The surface that this nanobody covered on RsmD, a bacterial methyltransferase that modifies a guanine in 16S rRNA, was rich in arginine. It ran from strands near the amino terminus across a neighboring helical face to a short loop, with a few acidic and aliphatic side chains among the positive charges. All structures and effects on binding described here were predicted by computation, and none was measured.

The target sequence was: MGLVRIVGGSLRGRRIRVPDRGVRPTSERPREAVFDMLGPKRLPCARVLDLYAGSGAMGIEALSRGARHADFVEKQRHTARVLRENLARLDLGDRSRVHEADLSRLELPRSLTGPFDIVFLDPPYTGPSGARWLERLSRIGWPAGGGLIVYERRKGTVVETPPALVLAVERTYSETTVAIYHAPAA

The starting nanobody was: QVQLVESGGGLVQAGGSLRLSCAASGYISGIFDIGWYRQAPGKERELVAGIEGDDDHTYYADSVKGRFTISRDNAKNTVYLQMNSLKPEDTAVYYCAAILEDDPDYDYWGQGTQVTVSS

Computed backbone of the complex, before any changes:
Amino acid sequence: MGLVRIVGGSLRGRRIRVPDRGVRPTSERPREAVFDMLGPKRLPCARVLDLYAGSGAMGIEALSRGARHADFVEKQRHTARVLRENLARLDLGDRSRVHEADLSRLELPRSLTGPFDIVFLDPPYTGPSGARWLERLSRIGWPAGGGLIVYERRKGTVVETPPALVLAVERTYSETTVAIYHAPAA
Amino acid sequence: QVQLVESGGGLVQAGGSLRLSCAASGYISGIFDIGWYRQAPGKERELVAGIEGDDDHTYYADSVKGRFTISRDNAKNTVYLQMNSLKPEDTAVYYCAAILEDDPDYDYWGQGTQVTVSS
């Protein structure tokens, strides 16, 4: 699949380019469901982090729905180039930043500065587990208190909730489970 | 396969204007996006301007907004870049590039046309 549609917000109906090589975009139905679960009040003026961004579908959807700014982390240079072109095509260049970085050692790029209100987390099956990422993010305060982590994982994966986070909602769509974690206010 | 041929480059004084053309030929099933990129010596290729295929939505790099205008003539399969108020910083090889709807993973590139802006 090479083109995917933005499902809501000011850019609804616009399409973004998705490279086939090593990138699996979140389909329209699970993406729509994620943003329904977030609700309309979470996105306006939010700072968003899209870890393992791929095509940027999640972060771009958030921008379409009113997020103030999205930071994207993508390892592959070609994929990052396509992501930047998607952002430019949608006139999102001044509301976004793309960081080319390898997250395989739980190391965040120095160019990435927080805190964020919403963090999208969709790590590949290889590399650090989602549980390790949840612990890492909670320790550094990403997201800020009152913020959310949206974690996409394979159906059936068992994940312990870190003490600093609260599992607010969990839904399964076909082979994917989406879990939203809340970071309580301090 | 699509083939893209740029023309209209040249030497111009600062403050001047040029119009670039990009003629598309070959098998064209539908264009998702077509536009202009440029590469100055020692720098990476960068986006200048583009047009989406489905609604003629245009977009521009910040450095050229207000000075450059992209347009197209579908009857001639040609895209134009009108460059006004040119600056020495606009000196580069300008490339036309297209993304086709049925092959969105692949960029088709022209060979480029040189634009040189003297001070």

Residues are numbered sequentially along each chain, without an antibody numbering scheme. The target's strands presented M1, G2, L3, R14, R15 and R17, the helical face presented R77, R81, E85, A88 and R89, and the loop presented D91. In the starting complex, the binder's CDR1 lay across L3, R15 and R89, CDR2 reached from R14 and R15 to A88, R89 and D91, and CDR3 followed the strands around R17. The binder's framework residues Y37 and E44 met the target's E85 and R77, respectively. Each variant was made from the incumbent, the best design up to that point, and compared with it. The starting design was the first incumbent.

The mutation D107W, in CDR3, was computed to be strongly unfavorable. The aspartate had formed salt bridges with the target's R17 and R81, and with tryptophan in its place the binder could not be positioned reliably. An indole can stack against arginine but cannot balance its charge, so the lost carboxylate, perhaps along with the added bulk, was the likely cause. The incumbent stood.

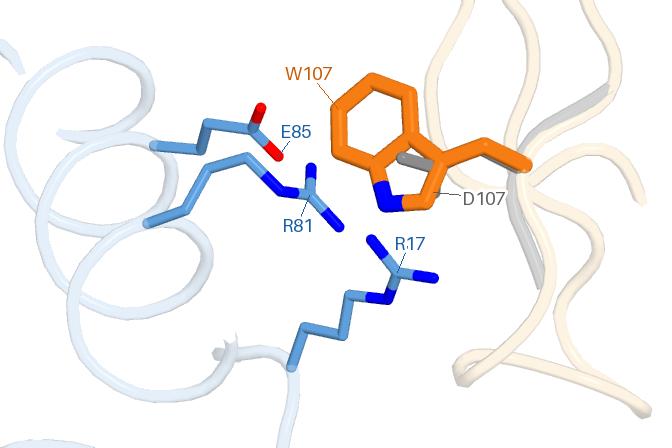
D107W overlaid on the earlier design's pose near target R17, R81 and E85, with the old side chain gray, the new one orange and target residues blue. In every panel, a dashed line is a polar contact in that particular model; a bond that most other predictions lack is treated as absent in the text.

Combining F32W in CDR1 with E52I in CDR2 was computed to be favorable. The phenylalanine had rested against the target's L3, R15 and R89, and the broader tryptophan kept these partners while also reaching R17. Isoleucine gave up the glutamate's salt bridge with target R14 but stayed against R89. Elsewhere, the binder's Y37 and Y59 gained hydrogen bonds to R89 and its L47 settled against E85, while its D105 no longer leaned on target D20. Arginine offers a flat guanidinium group and an aliphatic stem, which plausibly suited the larger ring and the nonpolar side chain, although the gain could not be divided between them. This variant became the incumbent.

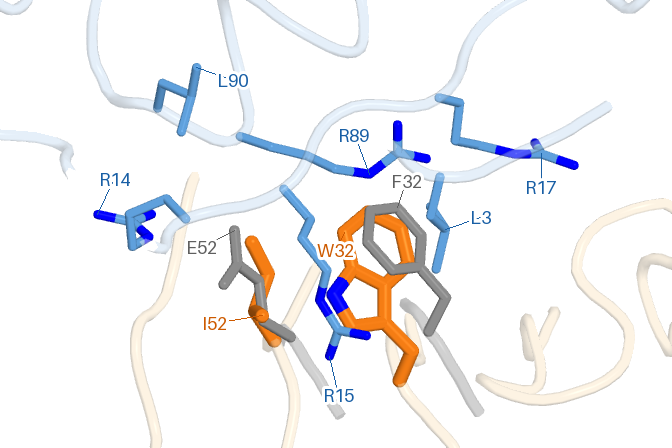
F32W and E52I with target L3, R14, R15, R17, R89 and L90.

D33S in CDR1 together with Y59L in CDR2 was computed to be highly unfavorable. Both original residues had engaged the target's R89, the aspartate through a salt bridge and the tyrosine through a hydrogen bond and close contact that extended to A88. Serine lacks the charge, and leucine lacks both ring and hydroxyl. No dependable binding geometry emerged, possibly because the hold on R89 had been weakened from both sides, and the pair was discarded.

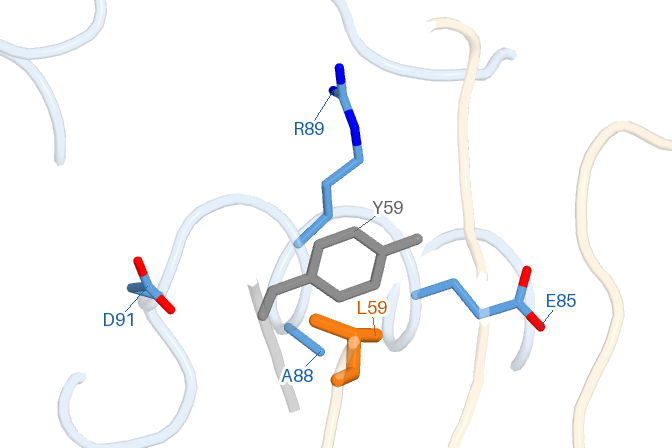
Y59L beside target E85, A88, R89 and D91.

A variant carrying I52L and I99T was also computed to be very unfavorable. The binder's I52 had lain against target R89, and I99, in CDR3, against R17. Leucine moves the branch point of the side chain, while threonine is shorter and more polar than isoleucine. Either change might have spoiled a close fit to arginine, but the predicted complex was too uncertain to show which. Both isoleucines were retained.

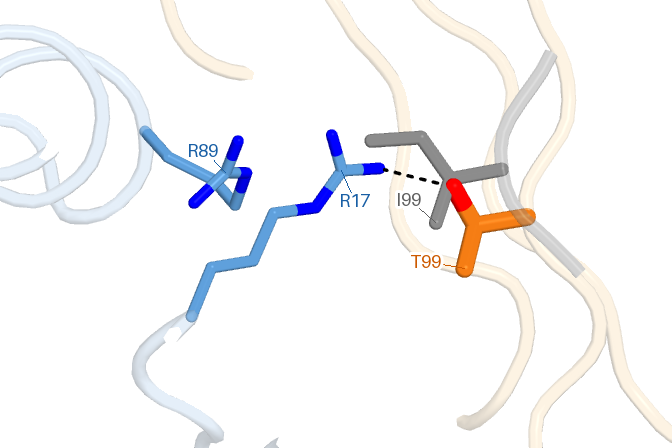
I99T with target R17 and R89.

At the same positions, I52M with I99H was computed to be unfavorable by a wide margin. The contacts with the target's R89 and R17 gave way to an unresolved binding mode. Flexible methionine and polar histidine both lack isoleucine's compact, beta-branched hydrocarbon shape, suggesting that this shape mattered at one site at least. The incumbent was unchanged.

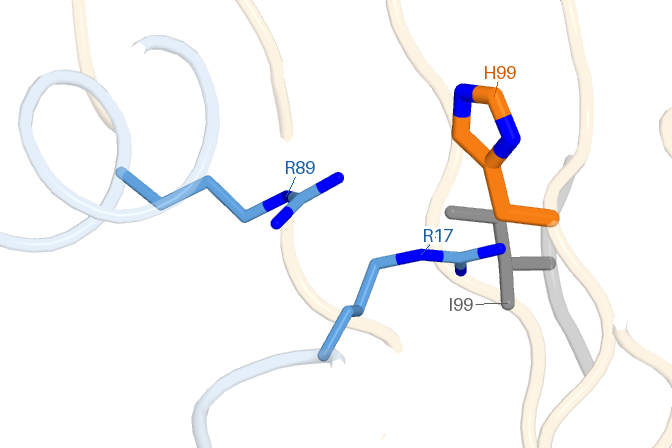
I99H with target R17 and R89.

The pairing of D33Q with H57E, in CDR2, was computed to be strongly unfavorable. Besides the salt bridge from D33 to target R89, the incumbent had hydrogen bonds from H57 to the R89 backbone and to target D91. The variant had no trustworthy placement. Glutamine removed a negative charge beside an arginine, while glutamate introduced one near an aspartate, so either could have been responsible. Neither was kept.

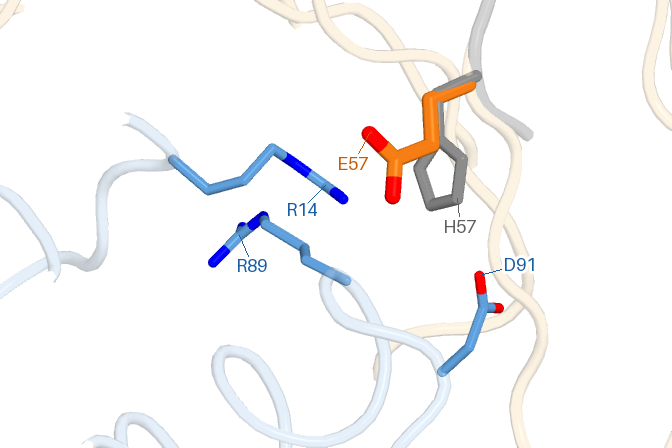
H57E overlaid on the earlier design's pose near target R14, R89 and D91.

Y106T, in CDR3, was computed to be favorable. Neither tyrosine nor threonine made persistent contact with the target, and the neighboring D105 even lost a hydrogen bond between its backbone and that of target M1. The contacts therefore did not explain the gain, though a smaller side chain may have altered how the loop sat. The variant took over as incumbent, and T106 was carried forward.

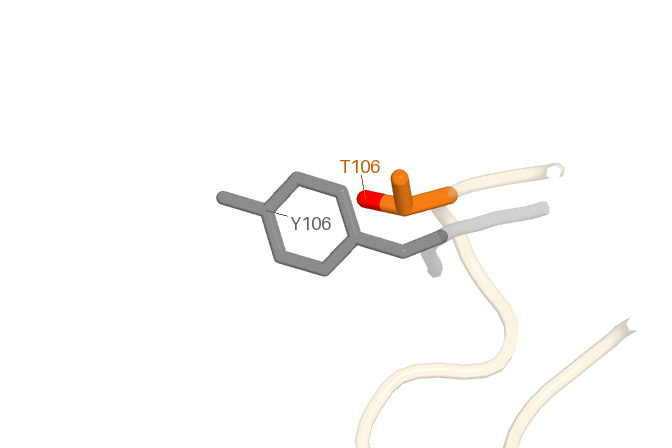
Y106T, with no target residue near enough to be drawn.

On its own, W32Q was computed to be highly unfavorable. The tryptophan had spanned the target's L3, R15, R17 and R89, and with glutamine the prediction no longer settled on a credible complex. A flexible amide offers much less surface to leucine and cannot match an aromatic face against guanidinium groups. This isolated change pointed to the ring as a main support of the interface, and W32 stayed.

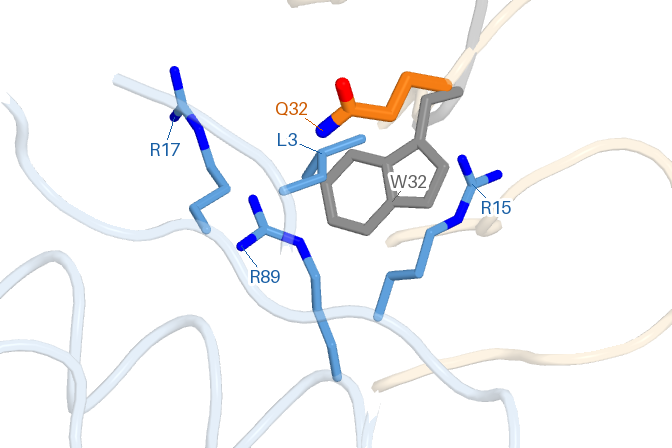
W32Q overlaid on the earlier design's pose among target L3, R15, R17 and R89.

The CDR1 mutation S29F was computed to be very unfavorable. Neither serine nor phenylalanine touched the target consistently, so the contacts offered no explanation. A bulky ring could have disturbed the loop that presented W32 and D33, but this remained conjecture. The serine was kept.

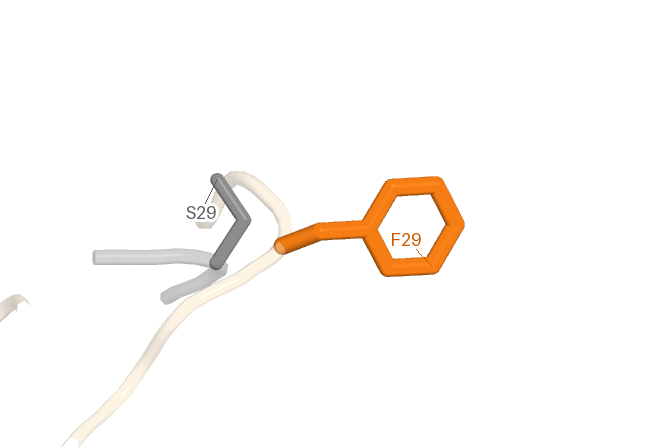
S29F, with no target residue close enough to be shown.

With W32E, the effect was computed to be large and unfavorable. Glutamate might seem suited to a site bordered by the target's R15, R17 and R89, yet the tryptophan's contacts with these residues and L3 were replaced by no reliable arrangement at all. Taken with the glutamine variant and the original phenylalanine, the result implied that this position needed aromatic surface, for which a complementary charge was no substitute. The incumbent held.

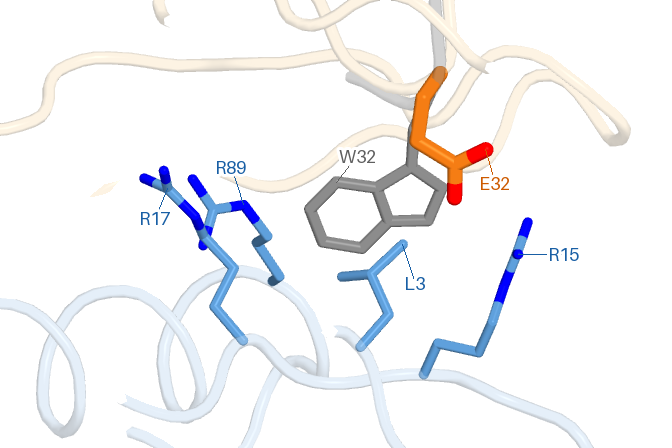
W32E overlaid on the earlier design's pose among target L3, R15, R17 and R89.

The adjacent CDR3 mutations P104M and D105F were together computed to be strongly unfavorable. Proline had fitted against the target's G2 and L3, whereas methionine lay against L3 and R17, preserving the backbone hydrogen bond to R17. The aspartate had touched target M1 and hydrogen-bonded to its backbone, while sitting near the like charge of target D20. Phenylalanine instead met the target's V18, P19 and D20, and the binder's E101 lost its close fit against R15. The new nonpolar contacts apparently did not make up for leaving the amino terminus or losing proline's rigidity, and the variant was set aside.

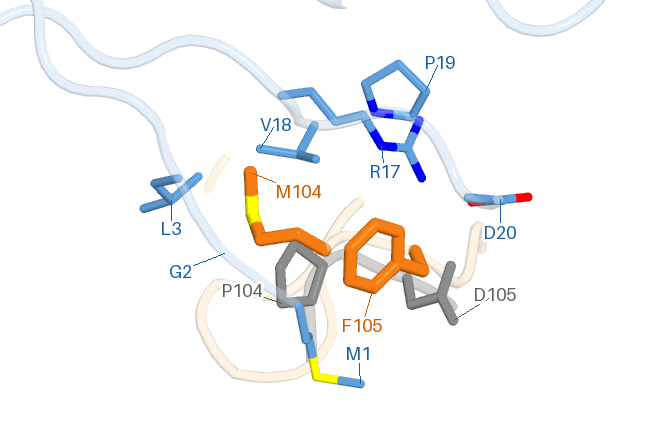
P104M and D105F with target M1, G2, L3, R17, V18, P19 and D20.

D33Q combined with H57R was computed to be unfavorable by a large margin. Glutamine remained against target R89, but with a hydrogen bond in place of the salt bridge. Histidine had lain against target R14 and hydrogen-bonded to it and to the R89 backbone, while arginine lost these interactions and brought its positive charge close to R14. The binder's I52 also parted from R89. New contacts, from binder Y37 to target E85 and a salt bridge from binder K65 to target D91, did not compensate. Weaker attraction at R89 and repulsion at R14 were both plausible causes, and the incumbent remained.

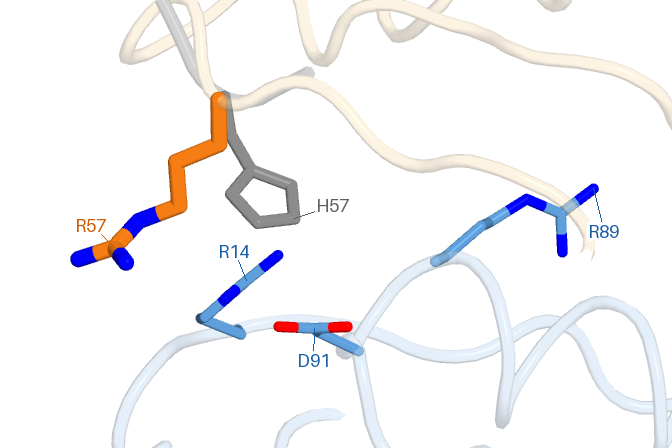
H57R beside target R14, R89 and D91.

In CDR2, G53A with T58A was computed to be favorable. Position 53 had no lasting target contact with either residue, and position 58 only grazed target D91 before and after. The binder's Y37 lost its hydrogen bond to R89, so the contacts did not account for the improvement. Alanine in place of glycine can restrain a loop, but neither mutation was examined alone. Both entered the new incumbent.

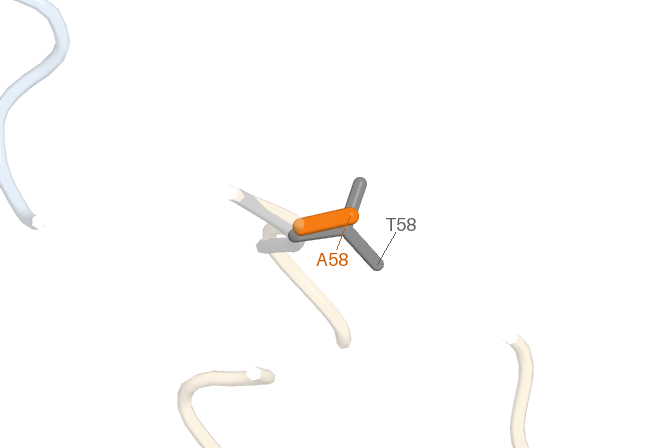
T58A, with no target residue near enough to be drawn.

D105N was computed to be essentially neutral. The aspartate had rested against target M1, and the asparagine instead hydrogen-bonded to the backbone of G2. This exchange suggested that the edge of the interface accepted a small polar residue with or without a charge. The incumbent kept D105.

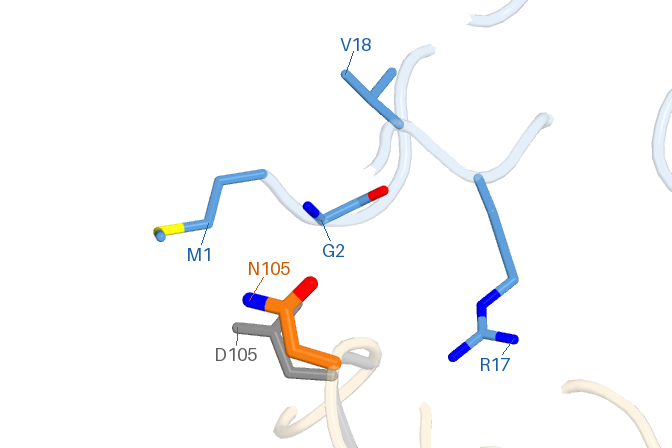
D105N with target M1, G2, R17 and V18.

Introducing D33P and I99V was computed to be highly unfavorable. Proline could not reproduce the salt bridge to target R89 and would also constrain the CDR1 backbone, while valine shortened the side chain that had met target R17. The binder's position became uncertain, leaving the share of each mutation unknown. The pair was not adopted.

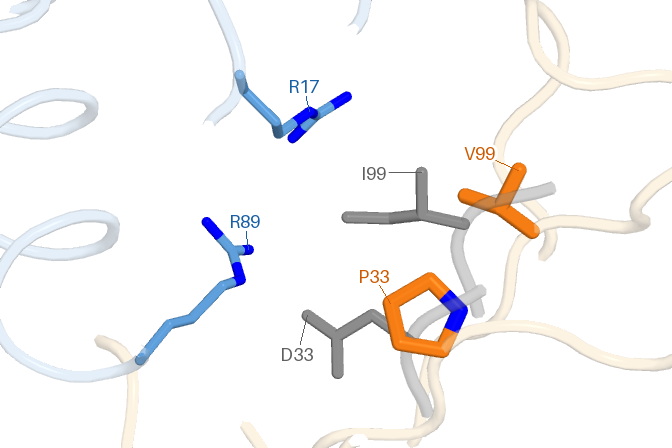
I99V and D33P overlaid on the earlier design's pose near target R17 and R89.

Y59I with I99M was likewise computed to be very unfavorable. Isoleucine could supply neither the tyrosine's flat surface against the target's A88 and R89 nor its hydrogen bond to R89, and methionine put a more flexible chain where I99 had met R17. No convincing complex was obtained, suggesting that hydrophobicity alone was insufficient at one or both sites. The incumbent stood.

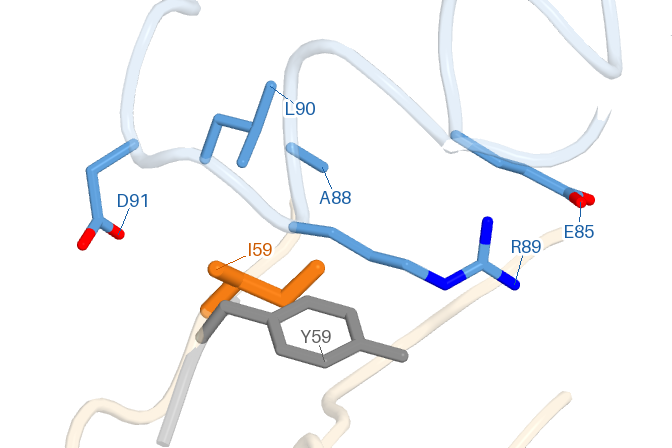
Y59I overlaid on the earlier design's pose near target E85, A88, R89, L90 and D91.

The combination of D33E and Y59D was computed to be strongly unfavorable. The incumbent's salt bridge and tyrosine contacts at target R89 gave way to an indeterminate binding mode, even though the variant offered more negative charge. Glutamate may have been too long for the original geometry, or aspartate may have left A88 and R89 uncovered while approaching the target's acidic E85 and D91. Neither mutation was retained.

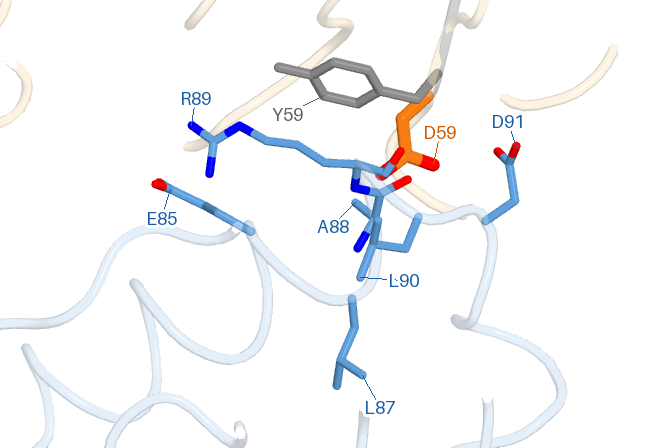
Y59D overlaid on the earlier design's pose near target E85, L87, A88, R89, L90 and D91.

The best design overall carried F32W, E52I, G53A, T58A and Y106T. It was computed to be far more favorable than the start, and its interface was predicted with confidence.

Its sequence was: QVQLVESGGGLVQAGGSLRLSCAASGYISGIWDIGWYRQAPGKERELVAGIIADDDHAYYADSVKGRFTISRDNAKNTVYLQMNSLKPEDTAVYYCAAILEDDPDTDYWGQGTQVTVSS

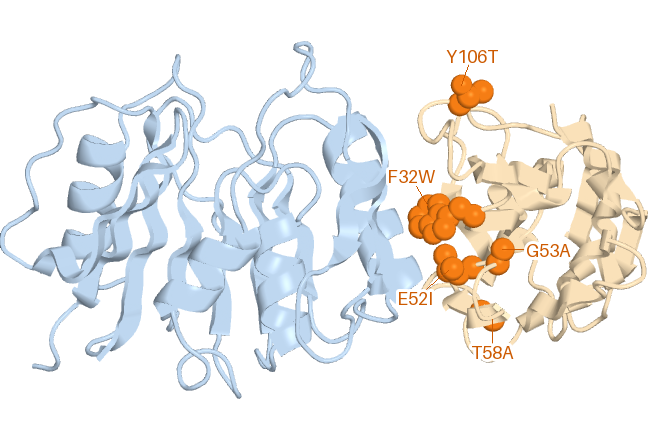
The whole final complex, with the target pale blue, the binder pale orange and side chains differing from the start shown as orange spheres.

The predictions favored a binder that met this target's arginines with both shape and charge. The clearest preferences were for a large aromatic residue at binder position 32, spanning the target's L3, R15, R17 and R89, and for the aspartate at 107, paired with R17. Target R89 was further enclosed by the binder's acidic D33, nonpolar I52 and aromatic, hydrogen-bonding Y59, with H57 bonded to its backbone and to D91. Along the strands, binder I99 covered R17 and P104 fitted against G2 and L3. These residues were changed only in pairs, so their individual importance remained an inference. The binder's D54 and E101 paired with target R15, and its E44 and L47 met R77 and E85, although none of these was varied.

Position 105 tolerated either aspartate or asparagine, and the predictions favored threonine at 106 and the alanines at 53 and 58 together, for reasons the contacts did not reveal. They disfavored glutamine or glutamate at 32, tryptophan at 107, phenylalanine at 29, and every combination tried that replaced D33, H57, Y59, I99 or P104. Even on so basic a surface, added negative charge was not predicted to make up for a lost aromatic ring.